# Antibody design against ORF060

ORF060 is a protein from Bacilli, and the sequence used here may be a single domain of it. The site lay mainly on its N-terminal helices and a short loop between them. Structures and outcomes alike were in silico predictions, not measurements.

Target sequence: MDTNKLKSKLVYNKIDPSTLLDSLKEKGINISKSSYYKRMRGEVEFSLSEIRSIADILELTPEEIMDIFFN

Starting antibody Fv, numbered sequentially along each chain: VH: QVQLVQSGAEVKKPGASVKLSCKASGFTFDDYAISWVRQAPGQGLEWMGEIYPGIDGTNYAQKFQGRVTITADTSTSTAYMELSSLRSEDTAVYYCARLESLTDRSSGGRLFQRLDSWGQGTLVTVSS VL: DIQMTQSPSSLSASVGDKVTITCHASQGISNALAWYQQKPGKAPKPLIYAASTLQSGVPSRFSGGGSGADYTLTISSLQPEDFATYYCQQLYRGSSTFGQGTKVEIK

A model of the two together, with the target as the first chain:
């Protein structure tokens, strides 16, 4: 995963980490703040359902999804 | 209670720099963006930029790109704005404000935001 | 940066009048628009976000509308405390922009 590209998309879309986690919760995905930071440090991978929901929230194109999560 | 407390008034000469501070309390600092907005005497609001402390990212207005630097210190819950190469036109009250985001299911889950809490403002006067 | 054109720049009205203020964005902003009220010597206060959602504690005489690039703030029956300057702000993506403001004065 390219963490810097994900962070850039968050800042561009004006989404802080807590807002991302709240939006994921509304989509039925529960990630604690600590679990989020583990993923951002590369200690744990995002699941496919998590990636899909993040992509919907950030309005990512298929190319952007591949570039961020499957690089 | 959400509070943003700003540093005191500054008097500067043209060509100098100023660095203002904005100390946050009553909320988790890393969870929100802090925006900087200025207002010259008798003029409207002018957005300068913002920082996301939890991801260490910034957005800047094109007008201030290259002159403004916004930083944050998460250990002290303090945001900073530095403006360089000051001119008399930079005389203004400078505000910091918290950007709060909410998810709205009626808009398809799109995130919408506003500056919900403002600091008291810091007057910066630039004169020769 | 997205340009925000707010009109009118000022208006005079009486208590009880209906007031409408408009903001036009240089491109569509997908309802990422907030409205603020500012009184002299004070920081702005939020009124509306998401184009039409009232901030908690804001009287119901305030309403927001519009979509795409064109947005409105309406005060259905102006009260003495509503004489102030009003600003729209776009928060779509990247940088943000305020409109130039609308001063609402006593007629």
């Amino acid at each position: 995963m390219d963490t810097n590209k994900l962070k850039s998309k968050l800042v561009y879309n004006k989404i802080d980490p807590s807002t991302l986690l709240d939006s994921l919760k509304e989509k039925g995905i529960n990630i604690s703040k600590s679990s989020y930071y583990k993923r951002m440090r590369g200690e744990v991978e995002f699941s496919l359902s998590e990636i899909r929901s993040i992509a919907d929230i950030l309005e990512l194109t298929p190319e952007e999804i591949m570039d961020i999560f499957f690089n | 209670q959400v509070q943003l407390v700003q540093s005191g008034a500054e008097v500067k000469k043209p060509g100098a720099s100023v660095k203002l501070s904005c100390k946050a309390s009553g909320f988790t600092f890393d969870d929100y963006a802090i925006s900087w907005v200025r207002q010259a005497p008798g003029q409207g609001l002018e957005w300068m930029g913002e920082i996301y402390p939890g991801i260490d990212g910034t957005n800047y207005a094109q007008k201030f790109q290259g002159r403004v630097t916004i930083t944050a210190d998460t250990s002290t819950s303090t945001a900073y704005m530095e403006l360089s190469s000051l001119r008399s036109e930079d005389t203004a009250v400078y505000y910091c404000a918290r950007l709060e985001s909410l998810t709205d299911r009626s808009s398809g889950g799109r995130l919408f935001q506003r500056l919900d809490s403002w600091g008291q403002g810091t007057l910066v006067t630039v004169s020769s | 940066d997205i340009q925000m054109t707010q009109s009118p720049s000022s208006l005079s009205a009486s208590v009880g009048d209906k007031v409408t203020i408009t903001c036009h964005a240089s491109q569509g902003i997908s309802n990422a628009l907030a409205w603020y009220q500012q009184k002299p010597g004070k920081a702005p206060k939020p009124l509306i976000y998401a184009a039409s959602t009232l901030q908690s504690g804001v009287p119901s005489r305030f309403s927001g509308g519009g979509s795409g690039a064109d947005y409105t703030l309406t005060i259905s029956s102006l009260q003495p405390e509503d004489f102030a300057t009003y600003y729209c702000q776009q928060l779509y993506r990247g940088s943000s922009t305020f409109g130039q403001g609308t001063k609402v004065e006593i007629k």

In the starting model, heavy-chain CDR-H2 covered target residues from Lys7 to Pro17, while CDR-H3 reached toward target Thr19 and Glu26. Light-chain CDR-L3 met target Tyr12, Asn13 and Lys14. Each design was built on the best so far, the incumbent, and compared with it.

## 1. Heavy-chain Y52N

Y52N replaced a CDR-H2 tyrosine that lay against target Val11, Lys14, Ile15 and Asp16. Against the incumbent, it lost on predicted binding. No reliable pose emerged, perhaps because asparagine was too small to cover that surface.

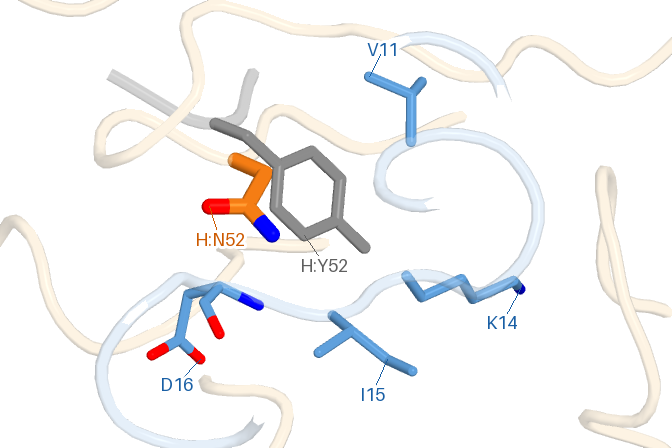
Heavy-chain Y52N with target Val11, Lys14, Ile15 and Asp16, showing the old side chain in gray, the new in orange and the target in blue. Throughout, dashed lines are the polar contacts of just the one model drawn; the discussion ignores those that don't recur across predictions.

## 2. Heavy-chain D31G and light-chain S96T

Heavy-chain Asp31 had contacted target Ser18 and formed a salt bridge with target Lys33; light-chain Ser96 grazed target Lys14. In silico, affinity with both substitutions was on par with the incumbent, which stayed. Gly31 made little contact, but heavy-chain Asp30 took over the salt bridge, possibly compensating. Thr96 remained marginal.

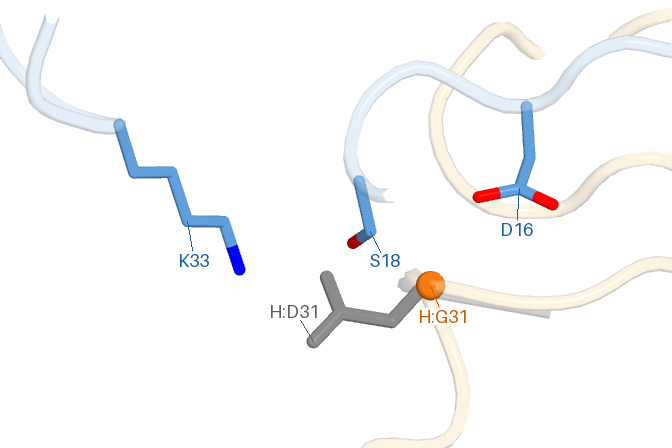
Heavy-chain D31G with target Asp16, Ser18 and Lys33.

## 3. Light-chain S95N

S95N enlarged a CDR-L3 serine that only brushed target Lys14. The design was predicted to bind more loosely. Asn95 found no consistent partner, though losing so faint a contact hardly explained the decline.

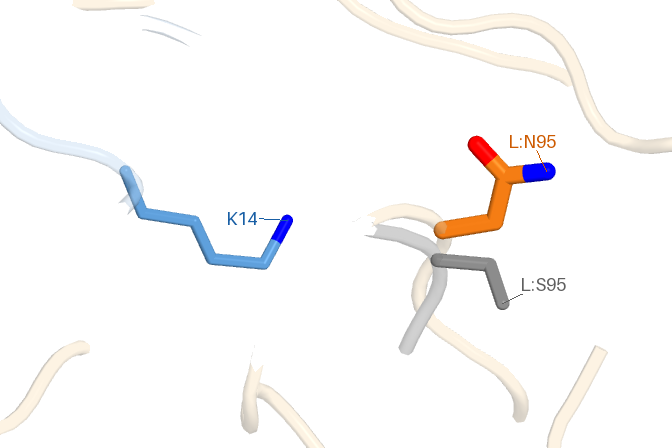
Light-chain S95N with target Lys14.

## 4. Heavy-chain L111E

L111E put a charge in CDR-H3 where leucine had rested on target Ile15 and Thr19. It fell behind the incumbent on predicted binding. Glu111 kept Thr19 and hydrogen-bonded to target Ser23 but left Ile15, suggesting that a polar bond was a poor exchange for nonpolar packing.

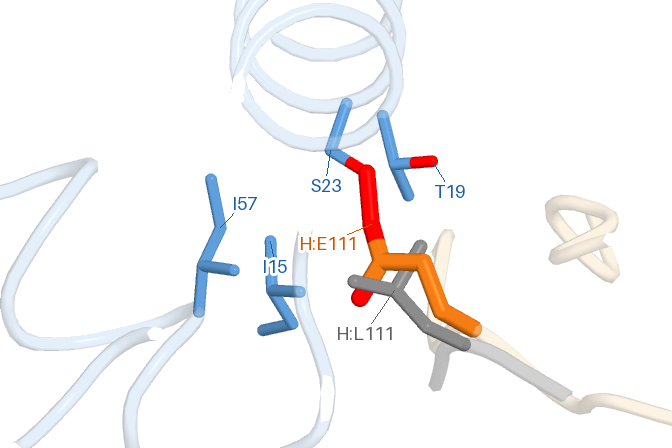
Heavy-chain L111E with target Ile15, Thr19, Ser23 and Ile57.

## 5. Heavy-chain R110E and L111E

This design again replaced the leucine on target Ile15 and Thr19, and also reversed the charge of heavy-chain Arg110, which had no lasting target contact. Computed affinity declined sharply, and the antibody could not be placed reliably. The drop exceeded that of L111E alone, perhaps because the extra negative charge disturbed the loop or repelled acidic target residues.

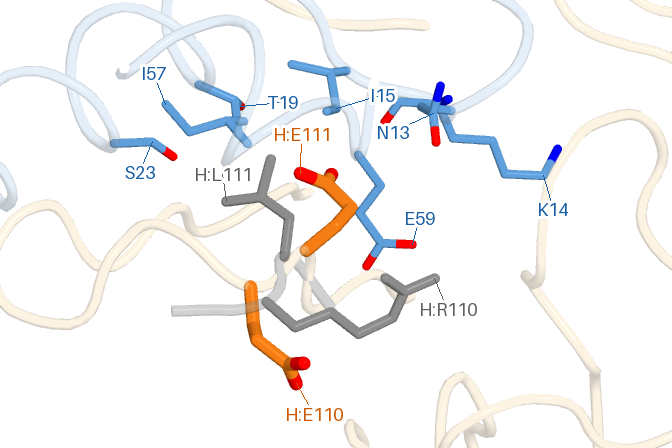
Heavy-chain R110E and L111E overlaid on the earlier pose, with target residues including Ile15, Thr19 and Glu59.

## 6. Light-chain S96R

S96R replaced a serine in faint contact with target Lys14. The design was predicted to bind far more loosely. Its pose was uncertain, but a long cationic side chain could plausibly have crowded and repelled the lysine.

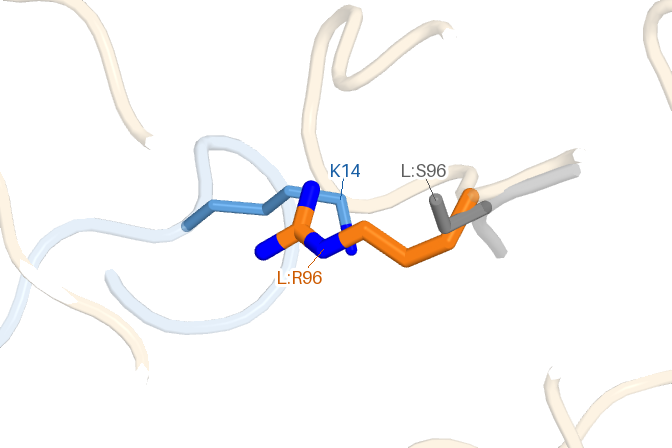
Light-chain S96R overlaid on the earlier pose, with target Lys14.

## 7. Heavy-chain Y52R and I55S

Heavy-chain Tyr52 had covered target Val11 and Lys14 through Asp16, while Ile55 sat against target Lys7, Leu10, Val11 and Pro17. Against the incumbent, the pair lost heavily on predicted binding. No dependable pose remained. Either a positive charge near Lys14 or the loss of hydrophobic cover could have been responsible.

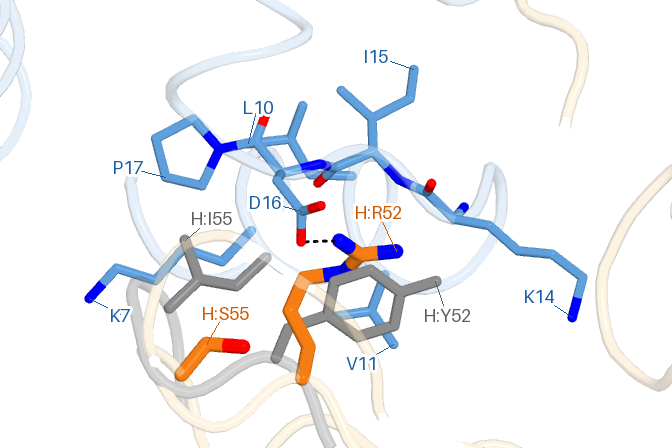
Heavy-chain Y52R and I55S with target Lys7, Leu10, Val11 and Lys14 through Pro17.

## 8. Heavy-chain L111I

L111I exchanged the leucine on target Ile15 and Thr19 for its isomer. In silico, affinity improved greatly, and this design became the incumbent. Ile111 touched the same residues, while heavy-chain Ser101 gained a hydrogen bond to the target Lys14 backbone and heavy-chain Tyr52 left Ile15. These shifts did not explain so large a gain, although β-branching may have steadied CDR-H3.

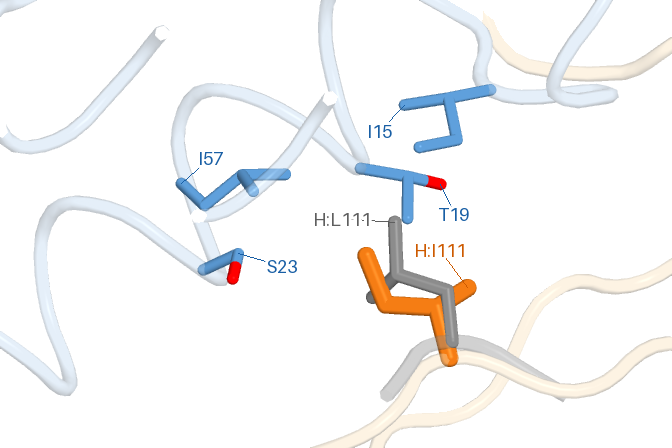
Heavy-chain L111I with target Ile15, Thr19, Ser23 and Ile57.

## 9. Heavy-chain T103I

T103I replaced a CDR-H3 threonine that just reached target Glu26. The design was predicted to bind more tightly, and the substitution was carried forward alongside L111I. Ile103 lay along target Asp22, Ser23 and Glu26. Even polar residues expose carbon atoms, which the larger side chain probably covered better.

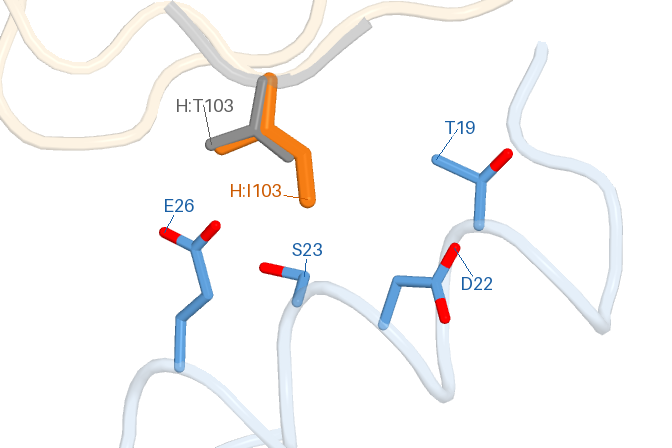
Heavy-chain T103I with target Thr19, Asp22, Ser23 and Glu26.

## 10. Heavy-chain S101T

S101T added a methyl group to a serine resting on target Thr19. Against the incumbent, it lost badly on predicted binding. Thr101 still touched Thr19, so the contacts offered no explanation; the position may have had little room for branching.

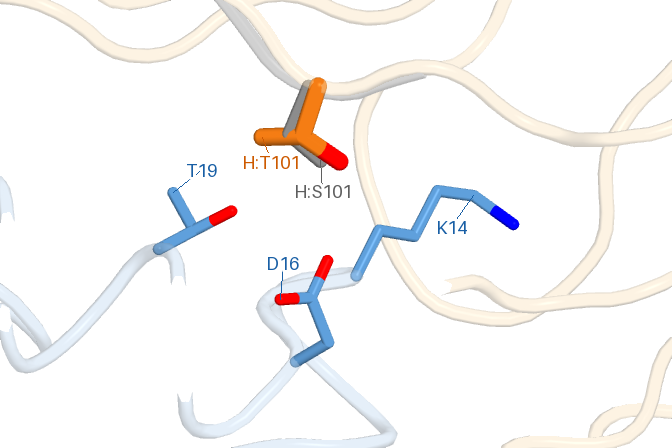
Heavy-chain S101T with target Lys14, Asp16 and Thr19.

## 11. Heavy-chain I111L and light-chain G94R

Heavy-chain Ile111, on target Ile15 and Thr19, reverted to leucine. Arginine replaced light-chain Gly94, whose backbone had hydrogen-bonded to target Tyr12 and Lys14. Computed affinity fell steeply, with no trustworthy pose. The reversion undid an earlier gain, and arginine may have disrupted the backbone pairing, but their shares could not be separated.

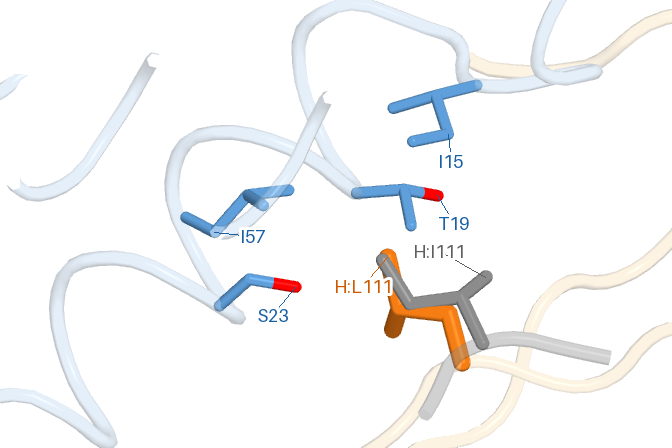
Heavy-chain I111L with target Ile15, Thr19, Ser23 and Ile57.

## 12. Heavy-chain R105F

R105F replaced the arginine that formed a salt bridge with target Glu26. The design was expected to bind much more loosely. Its placement was unreliable, but phenylalanine could not pair with a carboxylate, suggesting that the charge mattered.

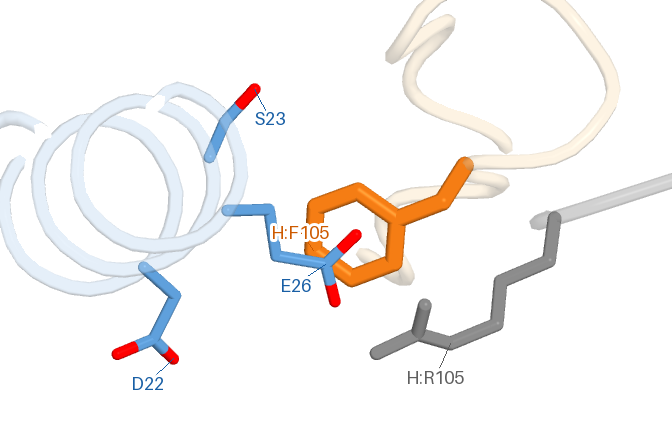
Heavy-chain R105F overlaid on the earlier pose, with target Asp22, Ser23 and Glu26.

## 13. Heavy-chain Y52H and Q113W

Heavy-chain Tyr52 now touched target Val11, Lys14 and Asp16. Heavy-chain Gln113 lay against that lysine and hydrogen-bonded to its backbone. The pair won on predicted binding, and both substitutions joined the incumbent.

His52 kept a ring against Lys14 and Asp16 and added a hydrogen bond to the latter. Trp113 preserved the backbone bond and extended onto target Ile15, which heavy-chain Ile111 no longer touched. Both rings could combine packing with hydrogen bonding, a plausible advantage on this partly polar loop, though neither was tested alone.

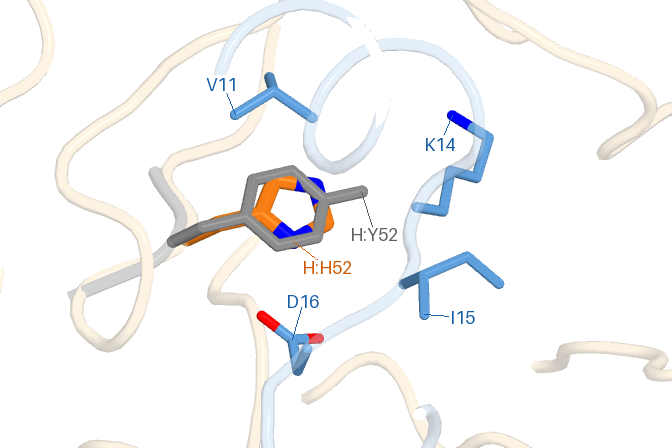
Heavy-chain Y52H with target Val11, Lys14, Ile15 and Asp16.

## 14. Heavy-chain G57W

G57W replaced a CDR-H2 glycine that skimmed target Val11. In silico, affinity dropped far below the incumbent's. No credible pose was found; the indole may have been too bulky, or the loop may have needed glycine's flexibility.

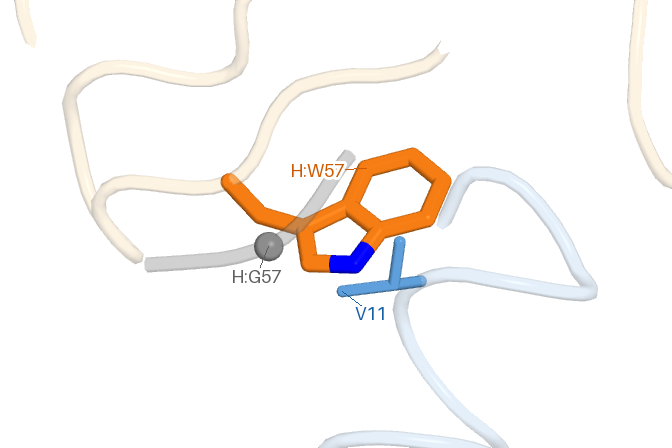
Heavy-chain G57W with target Val11.

## 15. Light-chain L91Y and G94Y

Light-chain Leu91 had grazed target Lys14, while Gly94 made backbone hydrogen bonds to target Tyr12 and Lys14. With both changed to tyrosine, predicted binding was far looser. Tyr91 pressed against Lys14, and Tyr94 contacted Tyr12 but lost the backbone bond to it. Heavy-chain Ile55 and Asn59 also lost packing, so the added bulk may have shifted the antibody.

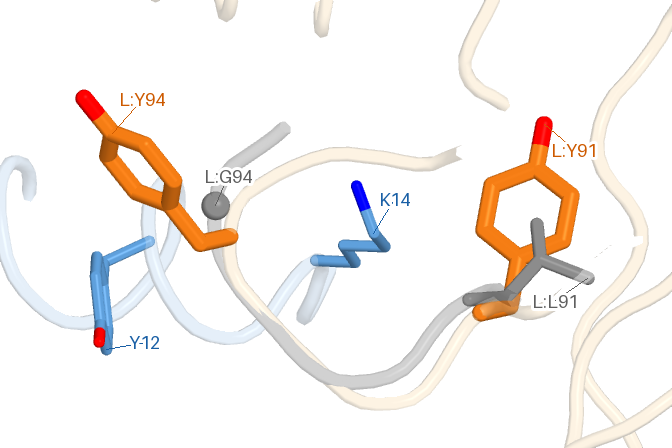
Light-chain L91Y and G94Y with target Tyr12 and Lys14.

## 16. Heavy-chain I55F

I55F enlarged the isoleucine on target Lys7, Leu10, Val11 and Asp16. It lost to the incumbent on predicted binding. Phe55 kept those partners and added target Pro17 and Tyr36, but heavy-chain Asn59 no longer packed against target Val11, nor Trp113 against target Ile15. The ring apparently gained contact at the expense of fit elsewhere.

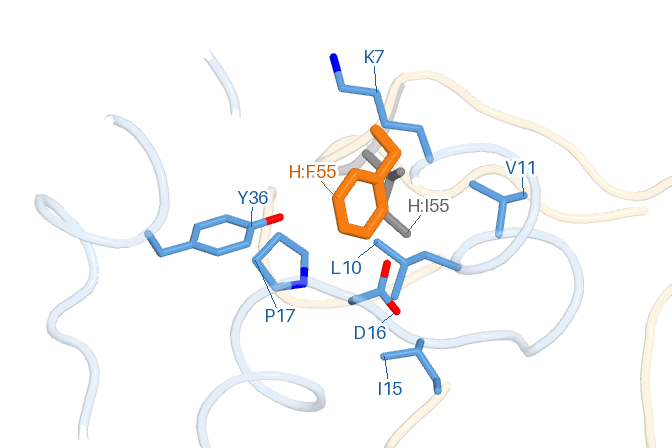
Heavy-chain I55F with target residues including Lys7, Leu10, Val11, Pro17 and Tyr36.

## 17. Heavy-chain G54V

G54V added a side chain where glycine had lightly touched target Pro17 and Tyr37. Computed affinity declined relative to the incumbent. Val54 met Tyr37, but heavy-chain Ile55 left target Asp16 and Trp113 left target Ile15, hinting that the interface had moved to make room.

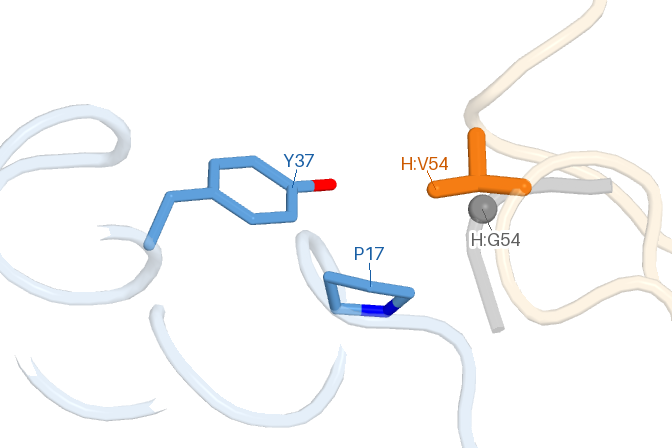
Heavy-chain G54V with target Pro17 and Tyr37.

## 18. Heavy-chain G54F

G54F put an aromatic ring at the same position beside target Pro17 and Tyr37. The design was predicted to bind far more loosely. Phe54 reached both, plus target Tyr36 and Met40, while heavy-chain Ile55 again left target Asp16. The penalty was greater than with valine, consistent with crowding or loop strain.

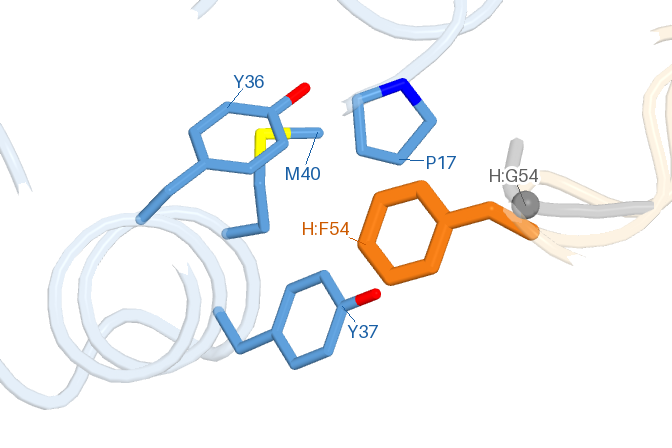
Heavy-chain G54F with target Pro17, Tyr36, Tyr37 and Met40.

## The resulting antibody

Design 13 was the best overall, carrying heavy-chain Y52H, T103I, L111I and Q113W. Its modelled interface was confident, and its predicted binding was far better than the starting antibody's.

Final sequence: VH: QVQLVQSGAEVKKPGASVKLSCKASGFTFDDYAISWVRQAPGQGLEWMGEIHPGIDGTNYAQKFQGRVTITADTSTSTAYMELSSLRSEDTAVYYCARLESLIDRSSGGRIFWRLDSWGQGTLVTVSS VL: DIQMTQSPSSLSASVGDKVTITCHASQGISNALAWYQQKPGKAPKPLIYAASTLQSGVPSRFSGGGSGADYTLTISSLQPEDFATYYCQQLYRGSSTFGQGTKVEIK

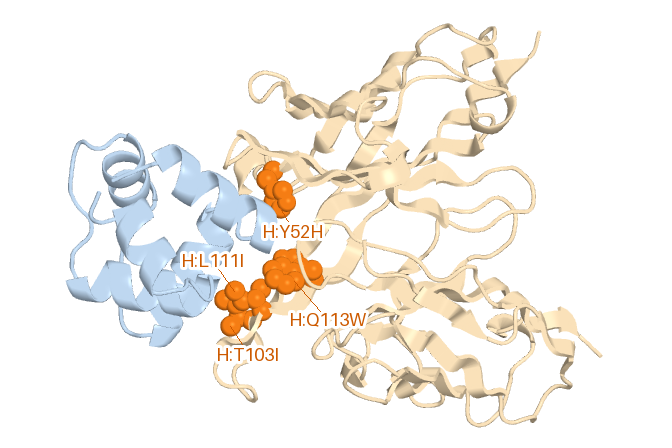
The final complex, with the target in pale blue, the antibody in pale orange and the changed side chains as orange spheres.

## What the predictions favored

The interface centered on target Lys14. Heavy-chain Glu50 paired with its charge, heavy-chain His52, Leu99 and Trp113 packed around it, and Trp113 and light-chain Gly94 supplied hydrogen bonds. The predictions favored His52 and Trp113 as a pair, with the histidine also bonding to target Asp16.

They also favored isoleucine at three heavy-chain positions: 55 over target Leu10 and Val11, 103 along target Asp22 and Ser23, and 111 on target Thr19. Heavy-chain 101 did better as serine than threonine, and 105 appeared to need a positive charge opposite target Glu26. Light-chain Arg93 and heavy-chain Asp31 formed salt bridges with target Glu59 and Lys33, respectively, although Asp31 seemed replaceable.

The predictions argued against acidic residues at heavy-chain 110 and 111, arginine near target Lys14, and side chains in place of heavy-chain Gly54 or Gly57. Light-chain Gly94 also looked worth keeping, though it was only changed in combination. Added bulk often touched more of the target while weakening predicted binding.